A binder for this site on a cyanobacterial cupin had to suit a chemically mixed surface, where acidic and basic side chains lie among aromatic rings and leucines. Charges buried there would need partners, while the nonpolar patches would need close packing.

The target sequence was MHHNWLVTDDGQYRPFGHPHSLEPGQYYRLYRFLTDVEDILATFHDDISRIEAITPLVRKLLSSSYWLKTTALTPDPEKGWASRDLYQEHEFPLTLQMVTWLPGPEIAPKTYDTWGILALVSGQMRHELGGPSLGVDPPQPEPFTQDLILNPGDVIAFTHHTRHRRITLGETPTVALALYGAPHLRP

The starting design, an 88-residue minibinder, was MSFEELLKLVRELFRQVAEKVLGLEGVSEEEAKKVADRYISIVIEITFEKMEEMGVSDEQGLEVRRLLRKLRLEIAQRLREKFARERR

Here is the predicted structure of the unmutated complex.
């Protein structure tokens, strides 16, 4: 059973959508996926509606495109991650990439000014959430108060301004498909 | 059909859409945009049907998608220019 998790800026993990099973024999090409996603963006304008409509398409793309795993880059060990854009176009409003994270050095926490969908293809990841920043004196990094273990086939999606950290578990790299609601983002 | 023939077909279909939409009379700019969007949707679906029949590569499919987007933006620009000239 593969899970979909939604995170909003209130620091909670919530399941969404329906349990998924394999869809036999159907092919779903990247050019159709990109077109369908653009149609969804034109129809829905809030993060949650977009995430809920797009996530099934991400799963459909992955189940139809086993070659995507083979496009992942091997990161420089000092950097600890690498990404490869699957599609680039002038004024395209999204980032779509395959990302690889190595085990070892902790990746700095991230906050994005947009929504995103991360679908694990291989490896295992601990996802951690930070709480909202409150005015304290002196300022301190906010603690990560919740976590979740993601396995291959799991999806985690997040709304604007979610602060989170991702930690590769075990001895093998984590590979994922990432879709972000703004162009030119880094993992 | 060949991939080059497909590209020629797409360009011709968009030329026909441009002719029809830019030739509309007695409509607002918003109405013209809706008509353009409807015709463009039809062209896109025809194109994707042909691509599926031909079994295009992913690289070829993305090339056609870039062309479709470019041509749609060109029609949108020509509509803006037309209605800017027609304002009092």
């Amino acid at each position: 059973m593969h899970h979909n998790w939604l995170v909003t800026d209130d620091g909670q993990y919530r399941p969404f959508g329906h349990p998924h099973s394999l869809e036999p024999g159907q092919y779903y090409r990247l050019y159709r996926f990109l077109t369908d996603v653009e149609d969804i963006l034109a129809t829905f304008h809030d993060d949650i509606s977009r995430i809920e409509a797009i996530t099934p398409l991400v799963r459909k793309l992955l189940s139809s495109s086993y070659w995507l795993k083979t496009t992942a880059l091997t990161p420089d060990p000092e950097k600890g991650w690498a990404s490869r854009d699957l599609y680039q176009e002038h004024e395209f409003p999204l980032t779509l990439q395959m990302v690889t994270w190595l085990p070892g050095p902790e990746i700095a926490p991230k906050t994005y000014d947009t929504w995103g969908i991360l679908a694990l293809v291989s490896g295992q990841m601990r996802h951690e959430l930070g709480g909202p920043s409150l005015g304290v004196d002196p300022p301190q990094p906010e603690p990560f108060t919740q976590d979740l273990i993601l396995n291959p086939g799991d999806v985690i999606a997040f709304t604007h301004h979610t602060r989170h950290r991702r930690i590769t578990l075990g001895e093998t790299p984590t590979v994922a498909l990432a879709l972000y609601g703004a162009p030119h983002l880094r993992p | 059909m060949s991939f080059e023939e497909l590209l020629k077909l797409v360009r011709e279909l968009f030329r026909q859409v441009a002719e029809k939409v830019l030739g509309l009379e007695g409509v607002s700019e918003e109405e013209a945009k809706k008509v353009a969007d409807r015709y463009i949707s039809i062209v896109i679906e025809i194109t994707f049907e042909k691509m599926e029949e031909m079994g295009v590569s992913d690289e070829q499919g993305l090339e056609v998608r870039r062309l479709l987007r470019k041509l749609r933006l060109e029609i949108a620009q020509r509509l803006r220019e037309k209605f800017a000239r027609e304002r009092r």

Structures and outcomes alike came from computation, not from any assay. Each mutant was made from, and compared with, the best design so far, called the template. The starting design met the target mainly through its second helix (E45, F48, M51) and its third (D58, L62, R65, R66, R69).

R69E replaced an arginine that formed salt bridges with target E38 and E89 and hydrogen-bonded to the backbone of target H90 and E91. Its predicted affinity was far lower than the template's. The glutamate made no lasting contact, probably because this acidic patch repelled it.

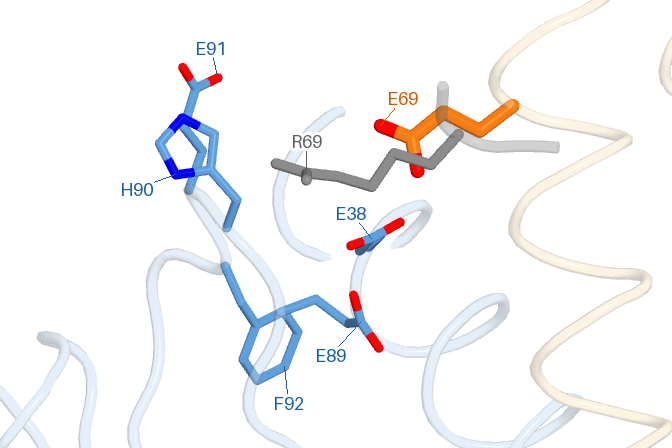
R69E near target E38, E89 and E91, with the old side chain gray, the new one orange and target residues blue, as in all close-ups. Only one of the repeated predictions is pictured each time, with dashes for its possible hydrogen bonds; a bond that most other predictions lack is treated as absent in the text.

R69Y put a phenol in place of the same salt-bridging arginine. This mutant was predicted to be a weaker binder. The tyrosine only grazed target E91, suggesting that a neutral ring could not substitute for the charge.

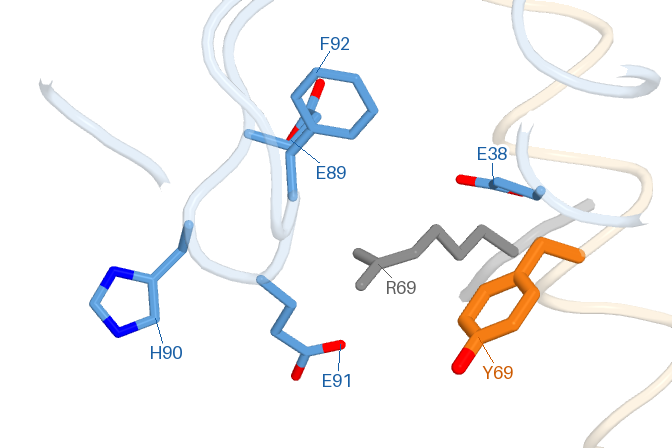
R69Y with target E38 and E89 to F92.

E45W/R66S/R69K altered R69 along with E45, which paired with target R32, and R66, which lay against target Y87 and E89 and hydrogen-bonded to the Q88 backbone. Modelled binding persisted about unchanged. W45 and S66 made no stable contacts, but K69 kept the salt bridges to target E38 and E89. Lysine thus appeared serviceable, although gains and losses may have cancelled.

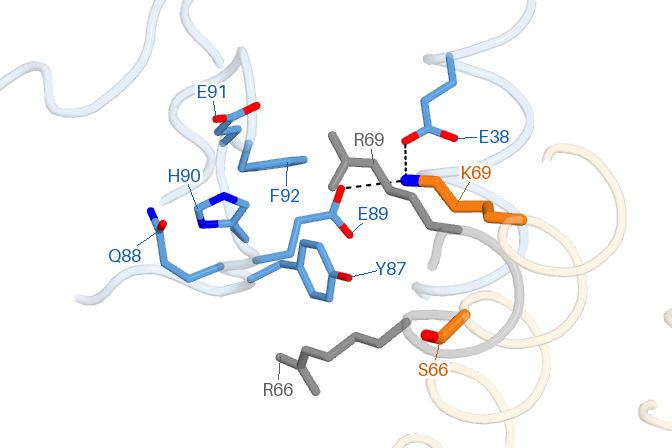
R69K and R66S with target E38 and Y87 to F92.

D58S/L62I/R69H changed R69, the aspartate paired with target R29, and the leucine resting on target L30, Y31 and Y87. Computed affinity fell far below the template's. No reliable bound arrangement emerged, so the loss could not be traced to any one replacement.

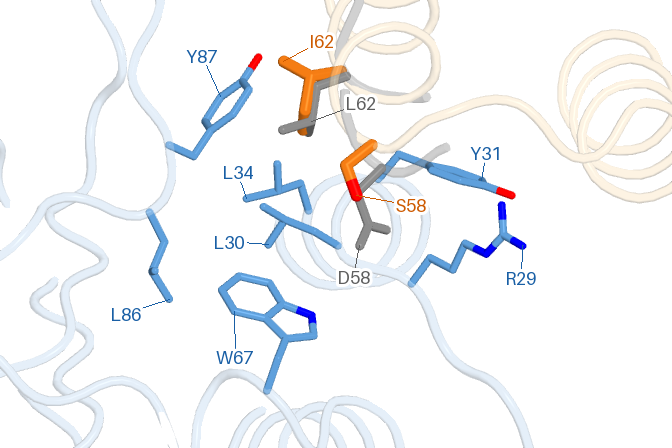
L62I and D58S with target R29, L30, Y31, W67 and Y87.

D58I exchanged only the aspartate that paired with target R29. A weaker binder was predicted. Isoleucine scarcely reached R29, and the missing salt bridge was the likely cost.

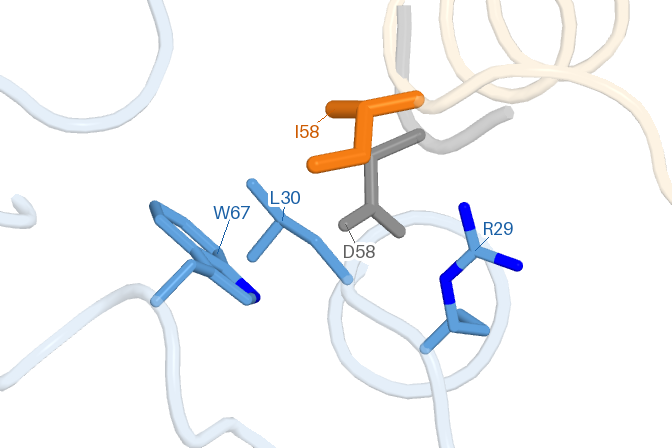
D58I with target R29, L30 and W67.

R69F substituted a nonpolar ring for the arginine between target E38 and E89. Binding was expected to deteriorate. The phenylalanine lay against target E38, which gained a salt bridge from binder R72, but this apparently did not make up for the lost charge at 69.

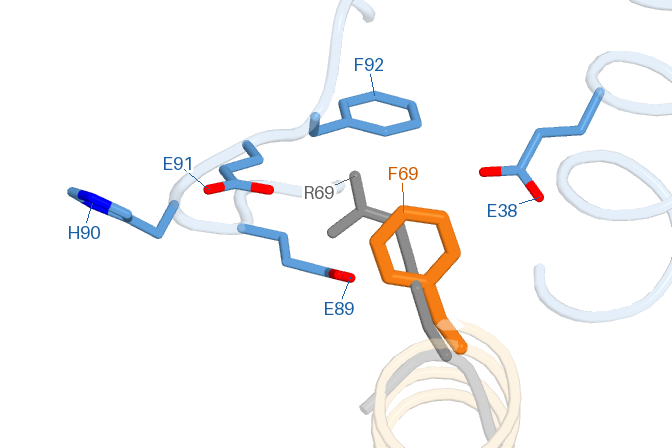
R69F with target E38 and E89 to F92.

E45A removed the carboxylate that paired with target R32. Predicted affinity was lower than the template's. Alanine made no persistent contact, which suggested that the salt bridge was useful and that its loss in E45W/R66S/R69K had been offset.

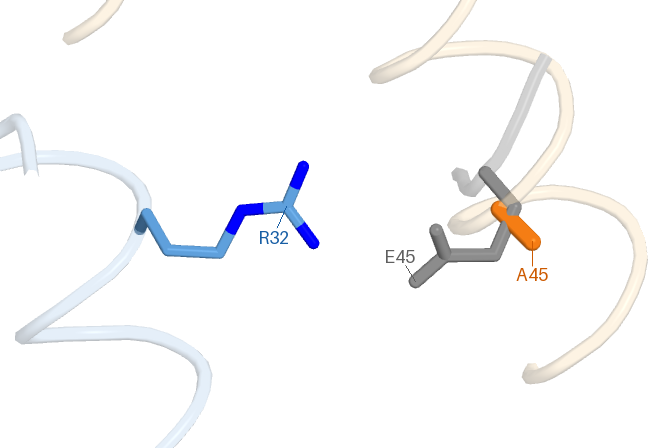
E45A with target R32.

R69Q offered a neutral amide in place of the arginine's salt bridges and backbone hydrogen bonds. The mutant was modelled as a weaker binder. Glutamine hydrogen-bonded to target E38, but binder R65 lost its salt bridge to target E89. Polarity without positive charge seemed insufficient.

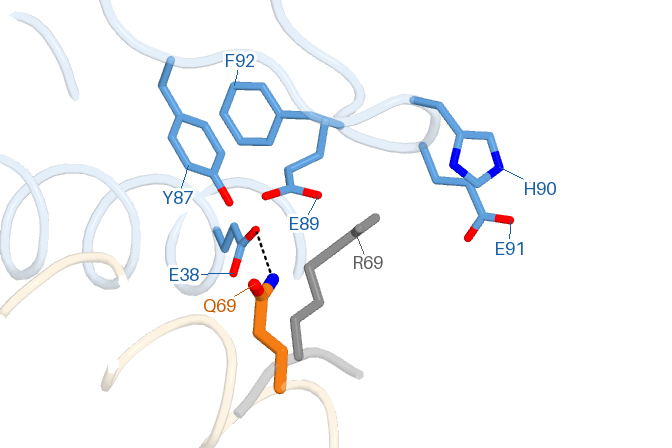
R69Q with target E38, Y87 and E89 to F92.

L62F enlarged the side chain resting on target L30, Y31 and Y87. Predicted binding stayed about the same. The ring kept those neighbours and reached target L34, but binder V56 lost its backbone hydrogen bond to target R29, and R65 and R66 gave up contacts too. These losses may have balanced the extra packing.

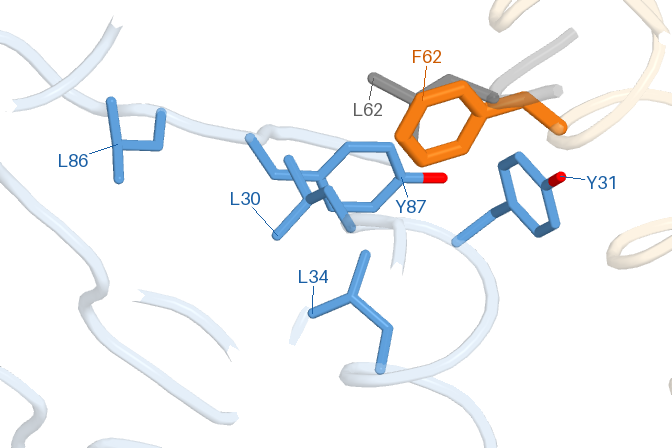
L62F with target L30, Y31, L34, L86 and Y87.

R66A truncated the arginine that touched target Y87, E89 and the Q88 backbone. Computed affinity rose, and this mutant became the template. Alanine merely brushed target E89, yet binder R65 and R69 now packed against target F92, and R65 hydrogen-bonded to target T35. Other contacts lapsed, including the salt bridge from R69 to target E89. Removing a bulky neighbour may have let the remaining arginines settle more favourably.

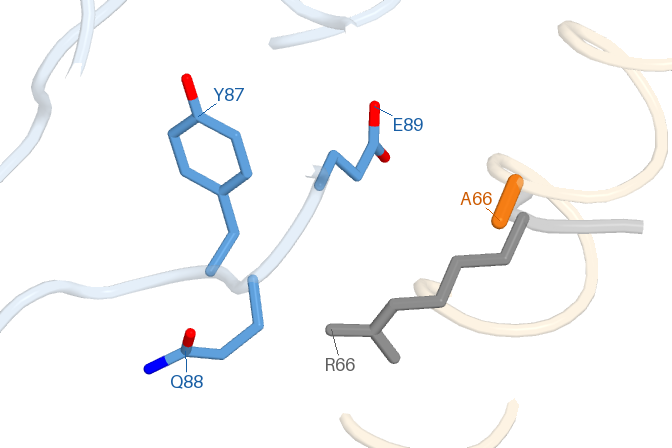
R66A with target Y87, Q88 and E89.

F48Y added a hydroxyl to the ring lying on target Y31, R32 and T35. This mutant was predicted to bind more weakly than the R66A template. Tyrosine kept the packing and hydrogen-bonded to target T35, while binder R65 lost its own bond to T35, and R65 and R69 left target F92. The hydroxyl may have competed with R65.

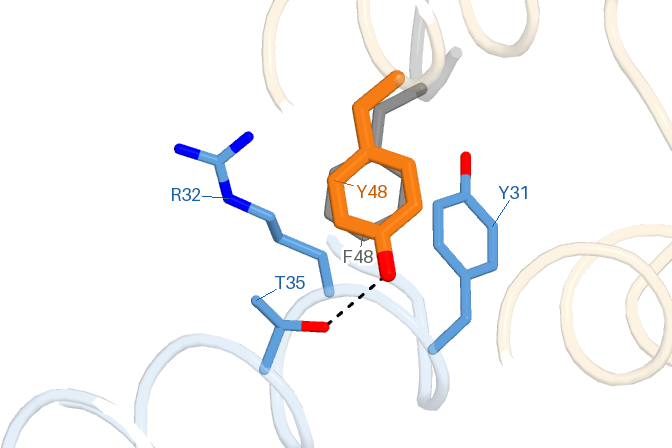
F48Y with target Y31, R32 and T35.

L62K introduced a charge where leucine packed against target L30 and Y87. Modelled binding deteriorated. The lysine found no stable partner and the binder docked differently, as might happen if this nonpolar patch disfavoured a buried charge.

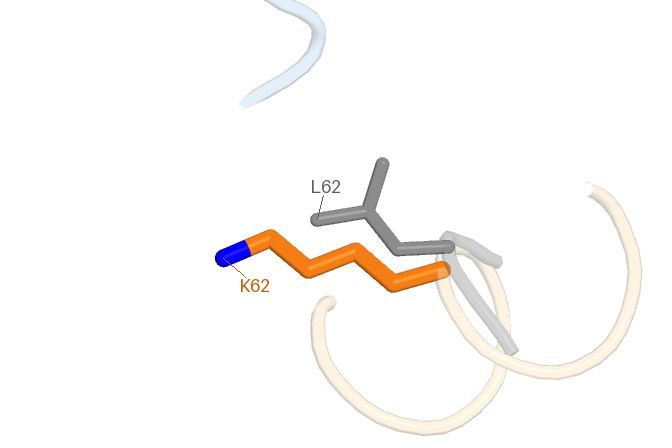
L62K with the old binder superimposed on the new pose and no target residue near enough to draw.

E52K reversed the charge of a second-helix residue that leaned on target Y27. Predicted affinity was about equal to the template's. Lysine leaned on Y27 too, and binder R69 regained its salt bridge to target E89. The sign of the charge at 52 apparently mattered little.

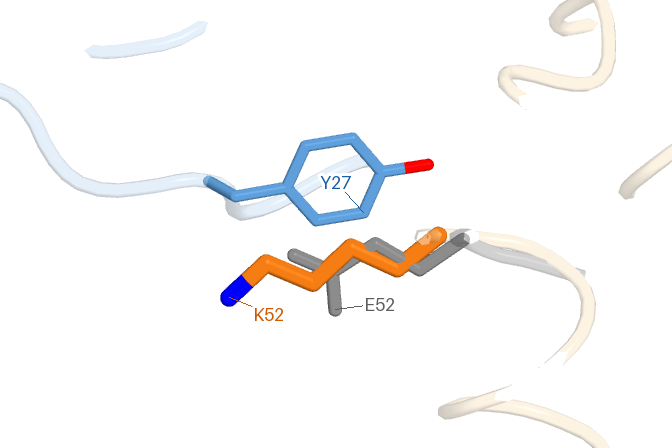
E52K with target Y27.

E52P placed proline at the same position beside target Y27. It was computed to be a weaker binder. The Y27 contact survived, but binder V56 lost its hydrogen bond to target R29, and binder R65 shifted from target T35 and F92 towards Y87. Proline, which lacks an amide hydrogen, probably disturbed the helix and the following loop.

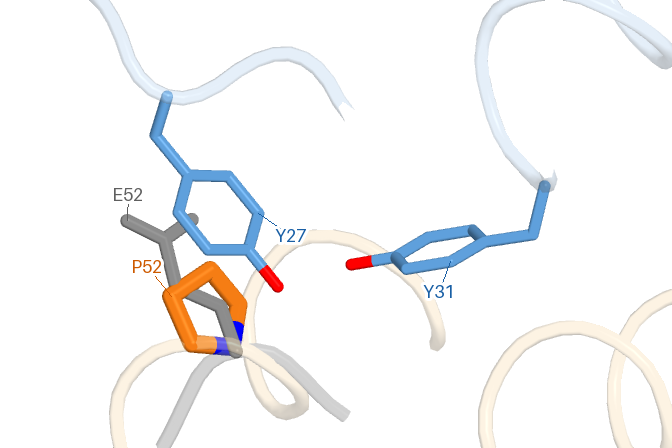
E52P with target Y27 and Y31.

R65W replaced an arginine that packed against target Y31, L34 and F92, hydrogen-bonded to T35 and formed salt bridges with E38 and E89. Binding was predicted to improve, and the replacement joined R66A in the template. The indole contacted target L34, T35, Y87, E89 and F92 and hydrogen-bonded to E38, which also paired with binder R72. A broad ring probably filled this partly nonpolar pocket better while still serving the carboxylate.

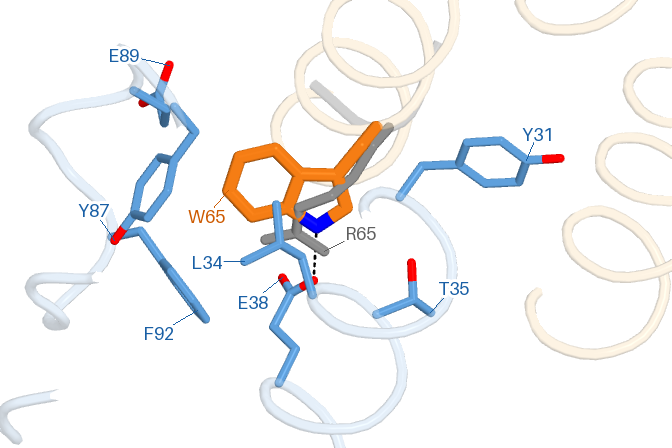
R65W with target Y31, L34, T35, E38, Y87, E89 and F92.

F48Y was then made beside W65, again altering the ring on target Y31, R32 and T35. Modelled affinity was about the same as the template's. The hydroxyl bonded to target T35 as before, while binder W65 lost its hydrogen bond to target E38. In either background, the new bond seemed to come at the expense of residue 65.

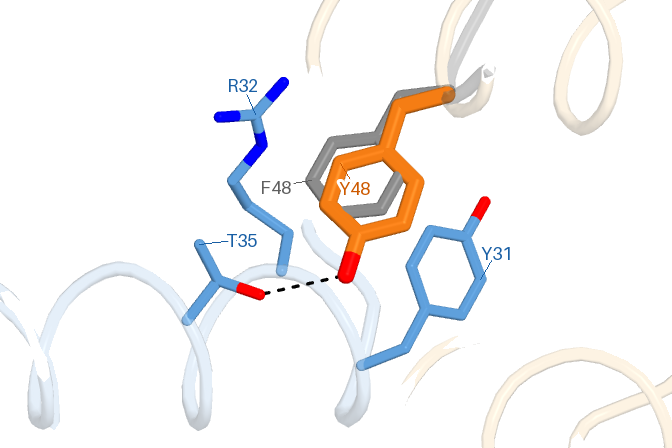
F48Y in the W65 background, with target Y31, R32 and T35.

F48Y/W65H/R69L combined that replacement with changes to the pocket-filling tryptophan and to the arginine that engaged target E38, F92 and the E91 backbone. The mutant was predicted to be a far weaker binder. No dependable complex was obtained. A smaller ring at 65 and the lost charge at 69 were plausible causes, but could not be separated.

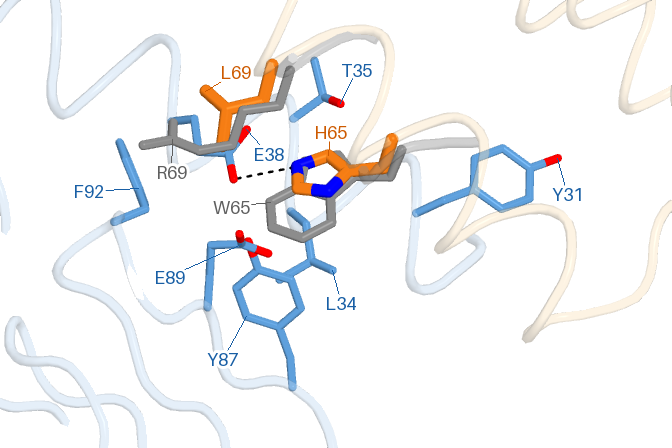
W65H and R69L with target L34, T35, E38, Y87, E89 and F92.

D58E/W65Y/F83Y changed the aspartate that engaged target R29 and W67, the tryptophan in the pocket, and a third-helix phenylalanine with no stable target contact. Computed binding improved, and the mutant became the template. E58 still paired with target R29 and packed against W67. Y65 lay among target Y31, L34, T35, Y87 and F92 and hydrogen-bonded to E38, while Y83 stayed off the interface. Binder R69 recovered its salt bridge to target E89, although R72 lost its own to E38. A better fit at 58 or 65 was plausible, but no replacement was tested alone.

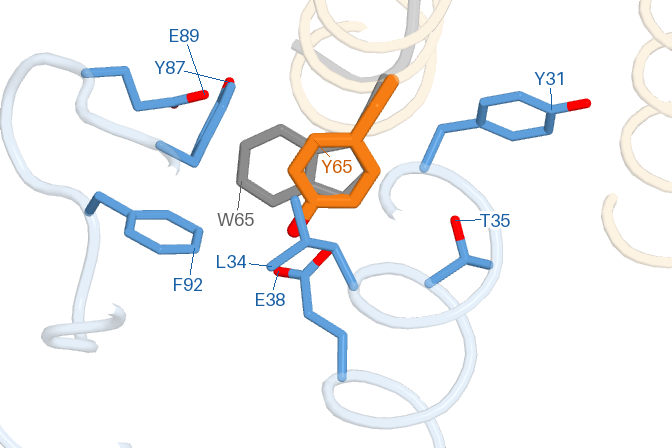
W65Y with target Y31, L34, T35, E38, Y87, E89 and F92.

This design, D58E/R65Y/R66A/F83Y relative to the start, was the best overall, with a confidently modelled interface and far better predicted binding than the starting design.

Its sequence was MSFEELLKLVRELFRQVAEKVLGLEGVSEEEAKKVADRYISIVIEITFEKMEEMGVSEEQGLEVYALLRKLRLEIAQRLREKYARERR

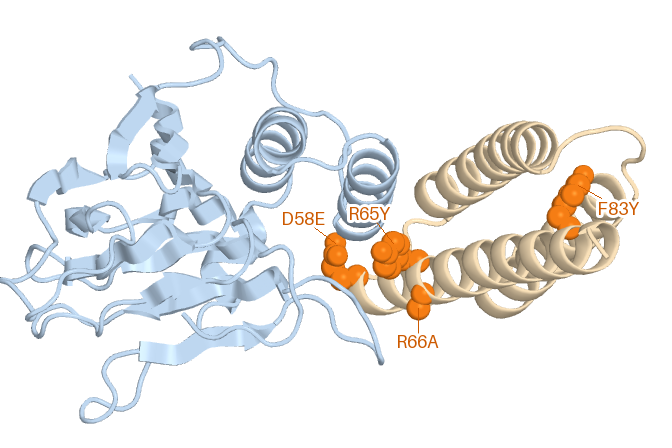
The final complex, with the target pale blue, the binder pale orange and side chains differing from the start as orange spheres.

Overall, the predictions favoured a nonpolar and aromatic centre flanked by complementary charges. Binder F48 covered target Y31, R32 and T35, position 62 took leucine or phenylalanine against target L30 and Y87, and position 65 did best with tryptophan or tyrosine, able both to fill the pocket and to hydrogen-bond to target E38. Around these, the preference was for a positive charge at 69, facing target E38 and E89, and for carboxylates at 45 and 58, facing target R32 and R29. Alanine served better than arginine at 66. The changes to avoid were a neutral or acidic residue at 69, loss of either carboxylate, lysine at 62 and proline at 52, while a hydroxyl at 48 brought no predicted benefit.